Designing a minibinder against a SpoIIAA-like protein from Microbulbifer

The surface that the binder covered on this SpoIIAA-like protein from Microbulbifer was mostly helical, with loops at its edges. The binder, a 64-residue miniprotein, lay against it with its second and third helices.

Target sequence: MKYKITWEKKLVCVDYFGEVTNKDIETAHFELNGDDRFYACDYLILNASECDLSAVSVPGLFRVIGTDLGATRTNQTLKVAMVTTSSINIERIKEYIERNRALNTPWEFKMLPSVEEAKKWFGV

Starting binder: DDDDVREEIERIIESAEDDDPEDLLMKLLKLLRRLINSGSPPSSHAVPIVLDKIAEIADEEEDD

The predicted pose of the binder on its target:
Amino acid sequence: MKYKITWEKKLVCVDYFGEVTNKDIETAHFELNGDDRFYACDYLILNASECDLSAVSVPGLFRVIGTDLGATRTNQTLKVAMVTTSSINIERIKEYIERNRALNTPWEFKMLPSVEEAKKWFGV
Amino acid sequence: DDDDVREEIERIIESAEDDDPEDLLMKLLKLLRRLINSGSPPSSHAVPIVLDKIAEIADEEEDD
Repeated sequence: MKYKITWEKKLVCVDYFGEVTNKDIETAHFELNGDDRFYACDYLILNASECDLSAVSVPGLFRVIGTDLGATRTNQTLKVAMVTTSSINIERIKEYIERNRALNTPWEFKMLPSVEEAKKWFGV
Repeated sequence: DDDDVREEIERIIESAEDDDPEDLLMKLLKLLRRLINSGSPPSSHAVPIVLDKIAEIADEEEDD
């Protein structure tokens, strides 16, 4: 299993592990966005601190971005913290953020160095 | 309706005369964003139709 989803009341965390592919991310986002609890979440952590995103391709990110746009129909106020310190992971995550901003996706996106910093940004 | 969305996808593809498929994918994502923003339910399948086309194009780019 390349990811684990942990649900709390207003926060959901996706932890990624090992060599992560576009398919792994797509599968995780599909599971996340399809869960009945998603509409009530204010905060999402995408934790890439224990994974390697070097196999993630830019074309594949467009599939994930499309899925997330679809999910905005049920949740328009999400704050998304993407956690990493790896320069390779940072590069891949920047592509995801930049494309969402160009599309005016209603969610807020920040790249942060730790889950602790993410929770500090959320105020939890 | 579904046919209207399929026709719009075809218009977008025909207007894209570049060898930069990322620009095409962005145009399709912008169509998706417009469908969601309109608040209208043009059809229950409109969003999946655009998503399927995005996936098709993205898969072709990964295979090259």

Binder helix 2 met the target's nonpolar F62, I65, L69 and L103, while helix 3 ran past the target's P59, R63 and G66. Every structure and outcome here was computed, and none was confirmed by experiment. Each candidate was made from the running best, initially the starting binder, and substitutions always refer to binder positions.

1. The first candidate combined I to D at position 54, E to S at 61 and E to L at 62. Binder I54 had rested on target F62, E61 on P59, and E62 had hydrogen-bonded to S57 and the G60 backbone. Compared with the running best, these substitutions were predicted to reduce affinity greatly. No reliable pose emerged. A charge beside an aromatic ring and the loss of hydrogen bonding were both plausible causes.

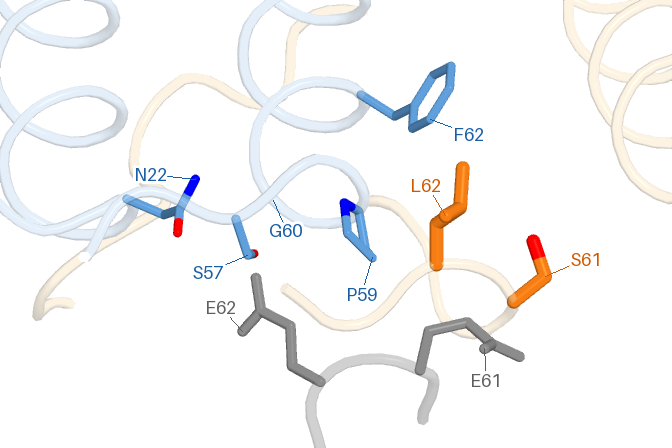
E to L at 62 and E to S at 61, laid onto the earlier pose near target S57, P59 and G60, with old side chains gray, new ones orange and target residues blue. In every panel, a dashed line is a polar contact in that particular model; some don't hold up in repeat predictions, and the text doesn't count them.

2. L to M at position 25 replaced a leucine lying against target F62. The predicted effect on binding was negligible, and leucine stayed. Methionine kept F62 and also reached P59, so one flexible nonpolar side chain apparently served as well as the branched one.

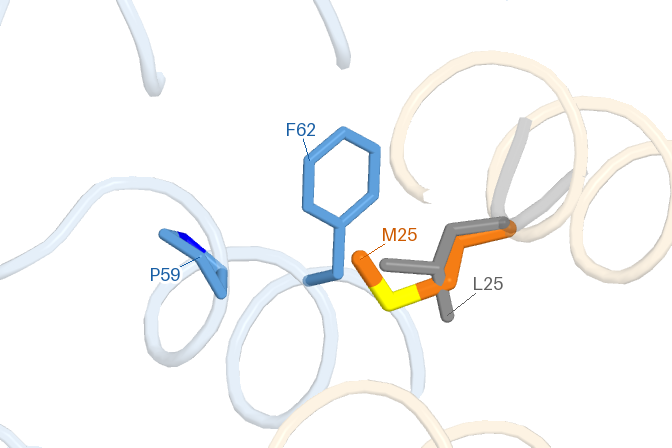
L to M at 25, with target P59 and F62.

3. L to K at position 51 altered a residue that sat against target G66. In this mutant, modelled binding was preserved, and the running best stood. Lysine only grazed target T67, while binder R33 gained contact with L69 and A58 lost P59. The leucine's packing seemed dispensable.

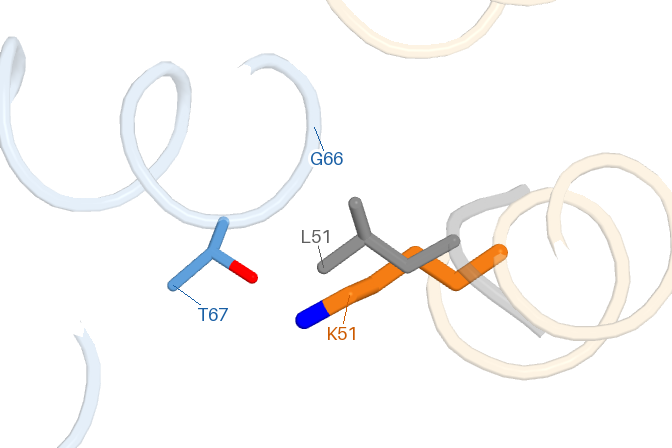
L to K at 51, with target G66 and T67.

4. Next came E to D at position 22, R to H at 33 and E to D at 61. Binder E22 had touched target V58 and F62 and formed a salt bridge with R99, R33 had hydrogen-bonded to the N104 backbone, and E61 had touched P59. Bearing these substitutions, the binder was predicted to bind much less strongly. D22 kept the salt bridge and F62 but lost V58, and D61 still met P59. H33 lay on L69 and bonded to the L103 backbone instead. Shorter reach may have been the problem, though no substitution was isolated.

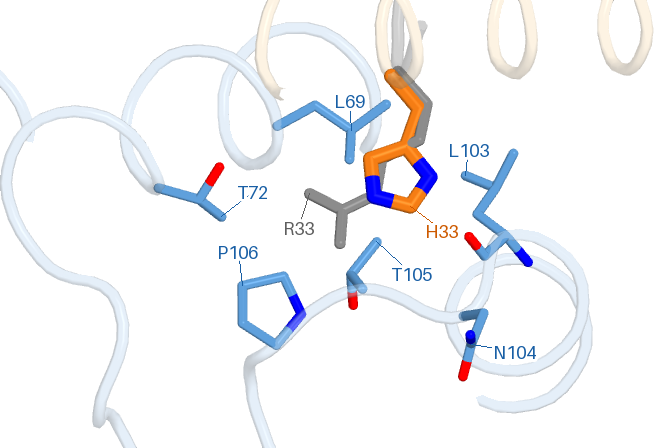
R to H at 33, with target L69, L103 and N104.

5. This candidate carried E to Q at position 22, L to F at 29 and A to N at 58. Binder E22 had paired with target R99, L29 had nestled among F62, I65 and L103, and A58 had touched P59 and R63. Applied together, the substitutions yielded a far looser binder in the prediction, with no dependable pose. A rigid ring may have overfilled the space around position 29, although the other changes could have contributed.

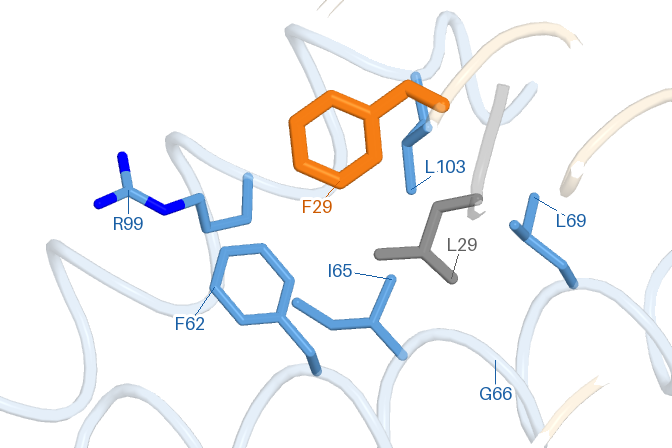
L to F at 29, with target F62, I65 and L103.

6. R to N at position 33 was combined with A to E at 58 and E to S at 62. Binder R33 had bonded to the target's N104 backbone, A58 had met P59 and R63, and E62 had bonded to S57 and G60. Modelled in complex, the variant was seemingly a much weaker binder. N33 settled on L69 and the L103 backbone, and S62 made no lasting contact. E58 gained backbone hydrogen bonds and a salt bridge with R63, but approached the target's negative E26. Repulsion and the lost bonds probably outweighed those gains.

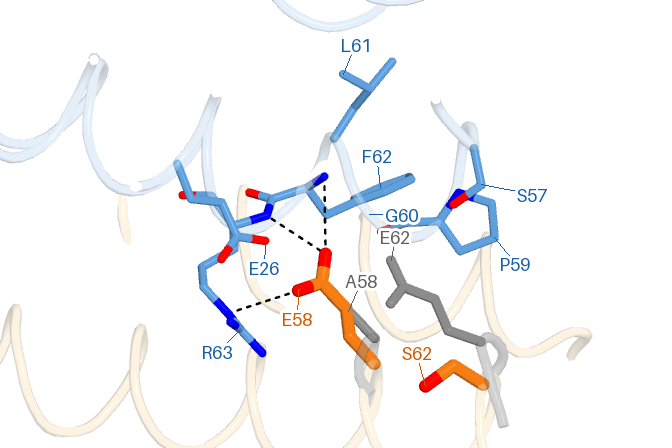
A to E at 58 and E to S at 62, with target E26, S57, P59 and R63.

7. The substitutions were L to R at position 25, A to D at 58 and E to D at 62, whose original residues had met target F62, P59 and R63, and S57 and G60, respectively. They were predicted to leave affinity about the same and were not kept. R25 still lay on F62, presumably through its nonpolar stem, D58 only brushed P59 and R63, and D62 had no steady partner. Binder L51 gained target F30 and R63, perhaps offsetting losses that included binder D59's salt bridge with R63.

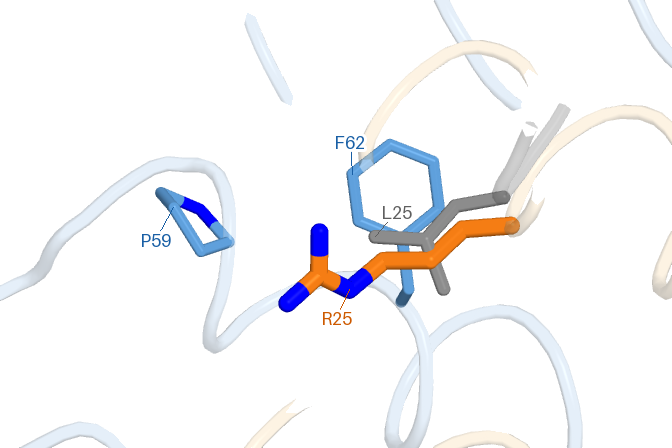
L to R at 25, with target P59 and F62.

8. D to P at position 20 came with L to Q at 51 and E to A at 61. Binder D20, in a loop, had no steady target contact, while L51 had touched target G66 and E61 had touched P59. The predicted effect was favorable, and this became the running best. Q51 hydrogen-bonded to the G66 backbone, which glycine leaves accessible, and A61 kept P59. P20 stayed clear of the target but might have stiffened its loop. The credit could not be divided.

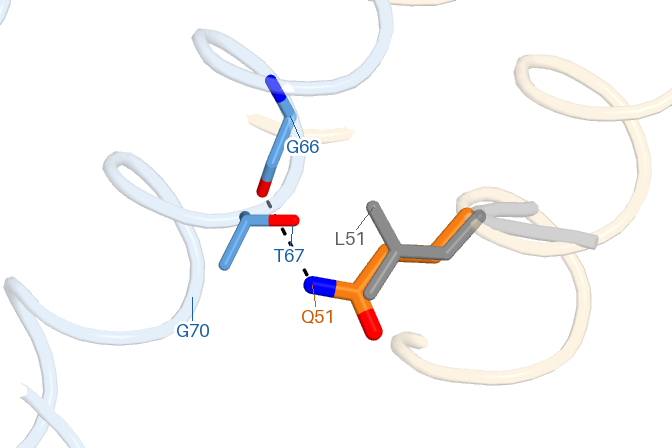
L to Q at 51, with target G66, T67 and G70.

9. This candidate had L to Y at position 29, A to V at 55 and E to D at 62. Binder L29 had sat among target F62, I65 and L103, A55 against R63, and E62 against S57 and P59. The mutant's predicted binding was sharply diminished, and no convincing pose was found. Both aromatics tried at 29 had now accompanied this result, suggesting limited room, though neither was tested alone.

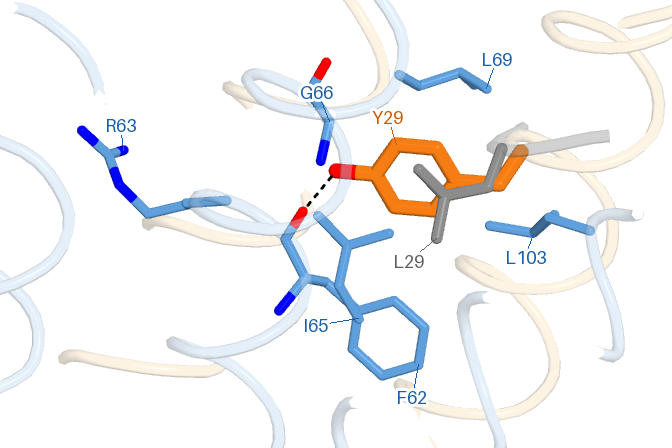
L to Y at 29, with target F62, I65, L69 and L103.

10. E to L at position 22 was joined by K to R at 30 and I to V at 54. Binder E22 had touched target F62 and paired with R99, K30 had lain on L103, and I54 now only skimmed F62 and R63. With these substitutions the binder was predicted to bind more strongly, and it became the running best. L22 gave up the salt bridge and covered V58, P59 and F62. V54 settled on F62, R30 only grazed L103, and binder L29 gained L69. Better nonpolar coverage around F62 was a likely reason.

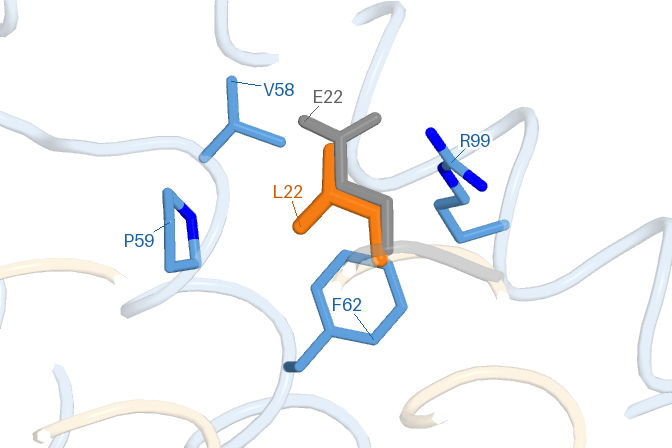
E to L at 22, with target V58, P59, F62 and R99.

11. Here M to F at position 26 accompanied A to Q at 55 and E to D at 62. Binder M26 had spanned target F62, R99 and L103, A55 had packed against and backbone-bonded to R63, and E62 had met S57, P59 and G60. The combination yielded a looser binder in the model. F26 gained A102 but left F62, as did binder V54. Q55 kept only the packing on R63, and D62 bonded to target N22 and S57 but lost G60. Uncovering F62 may have been the cost.

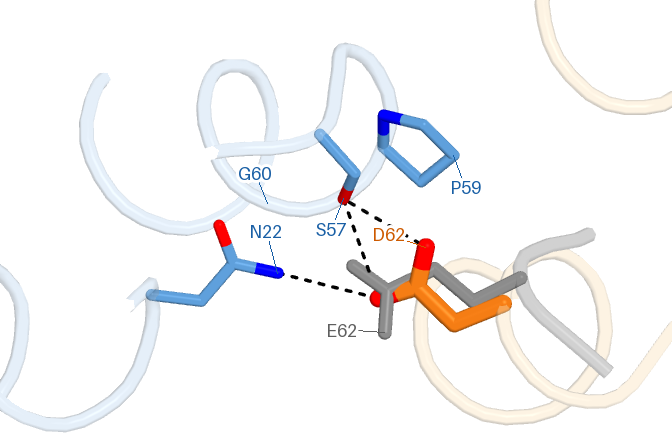
E to D at 62, with target N22, S57, P59 and G60.

12. L to R at position 25 returned, with I to V at 36 and D to I at 59. Binder L25 had touched target F62, I36 had rested on L69 and R73, and D59 had formed a salt bridge with R63. The variant seemed a far weaker binder in the prediction and had no trustworthy pose. Arginine at 25 had been tolerated in candidate 7, albeit in another background, so suspicion fell more on reduced packing at 36 or a nonpolar residue facing R63.

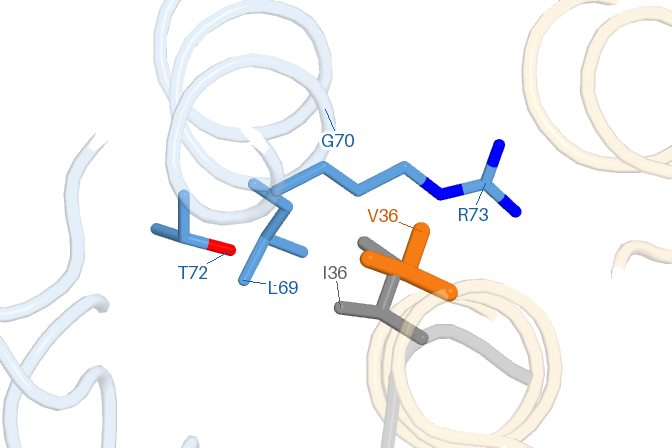
I to V at 36, with target L69 and R73.

13. D to T at position 59, on its own, replaced the aspartate paired with target R63. It was predicted to enhance affinity and was carried forward. T59 hydrogen-bonded to R63, while binder A58 drew away from that arginine. A small neutral partner apparently suited R63 better here, though the contacts did not show why.

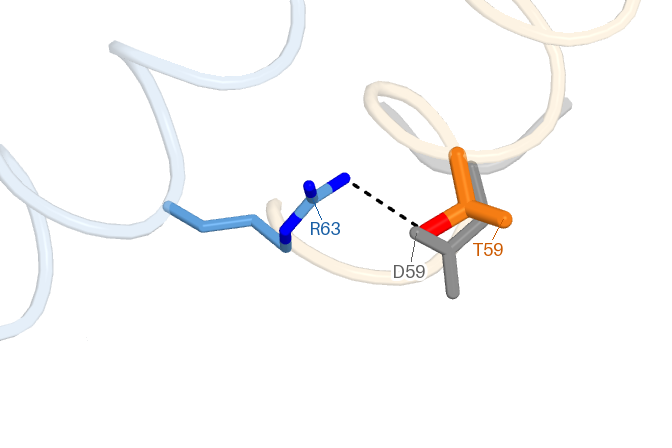
D to T at 59, with target R63.

14. R to K at position 33 came with S to I at 44 and A to S at 55. Binder R33 had bonded to the target's L103 and N104 backbones, S44 had no regular contact, and A55 had touched R63. The computed effect was essentially nil, and the running best stood. K33 kept those bonds, suggesting that another long, positive donor could serve, and S55 stayed on R63. I44 reached target R73 as binder V47 lost it, perhaps an even trade.

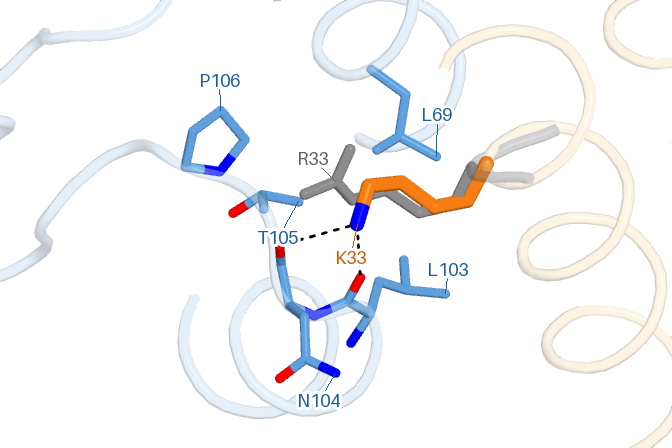
R to K at 33, with target L69, L103 and N104.

15. This candidate combined R to M at position 30, L to A at 32 and A to T at 58. Binder R30 had grazed target A102 and L103, L32 had covered G66 and L69, and A58 had brushed P59 and R63. Modelled binding was greatly diminished. M30 lay on L103, and T58 touched P59 and bonded to R63, but A32 no longer reached G66. Binder R33 lost N104 while gaining L69 and T72, V47 lost R73, and T59 lost its bond to R63. A gap at 32 or crowding at 58 may have shifted the interface.

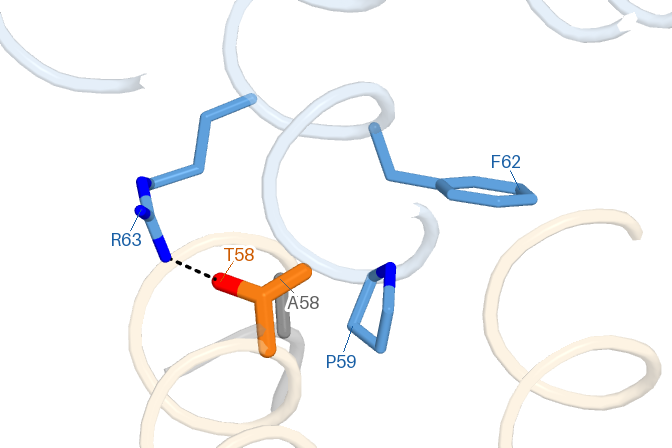
A to T at 58, with target P59, F62 and R63.

16. S to E at position 15 and K to R at 27, both without steady target contacts, accompanied Q to Y at 51, where glutamine had bonded to the target's G66 backbone. Bearing them, the binder was predicted to bind with about unchanged strength, and they were not kept. E15 and R27 stayed off the target. Y51 lay on G66 and T67 and bonded to the R63 backbone, again suggesting an accommodating position.

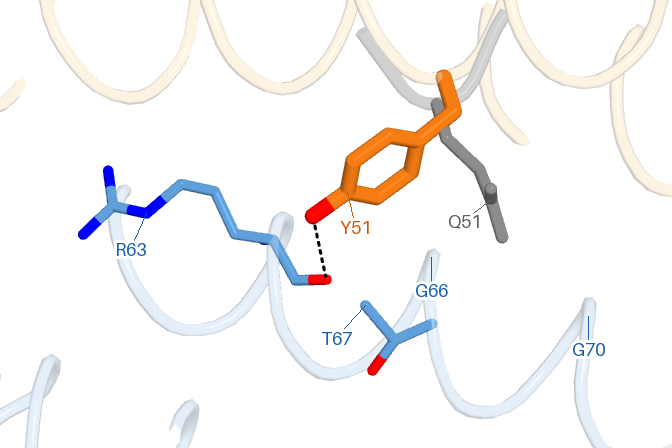
Q to Y at 51, with target R63, G66 and T67.

The overall best was candidate 13, which had a confidently modelled interface and was predicted to bind far better than the start. It carried P20, L22, R30, Q51, V54, T59 and A61.

Final binder: DDDDVREEIERIIESAEDDPPLDLLMKLLRLLRRLINSGSPPSSHAVPIVQDKVAEIATEAEDD

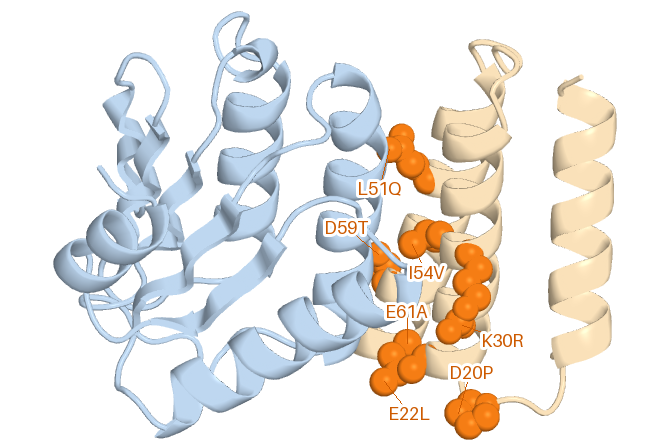
The final complex, with the target pale blue, the binder pale orange and side chains that differ from the start as orange spheres.

The predictions favored nonpolar coverage of target F62 by binder L22, L25, M26, L29 and V54, extended toward L69 by L32 and I36. Around that core, they favored a long, positive side chain at 33 reaching the target's L103 and N104 backbones, and threonine at 59 facing R63. Small residues suited 55 and 61, and glutamate at 62, meeting target S57, G60 and R63, was never bettered. Position 51 accepted varied side chains, with glutamine in the best design.

The predictions argued against aromatics at 26 or 29, a charge at 54, and shorter side chains at 32, 33 or 36. Nothing larger than alanine at 58 brought a gain. These cautions came from combined substitutions and remain inferences, whereas the predicted benefit of threonine at 59 was seen in isolation.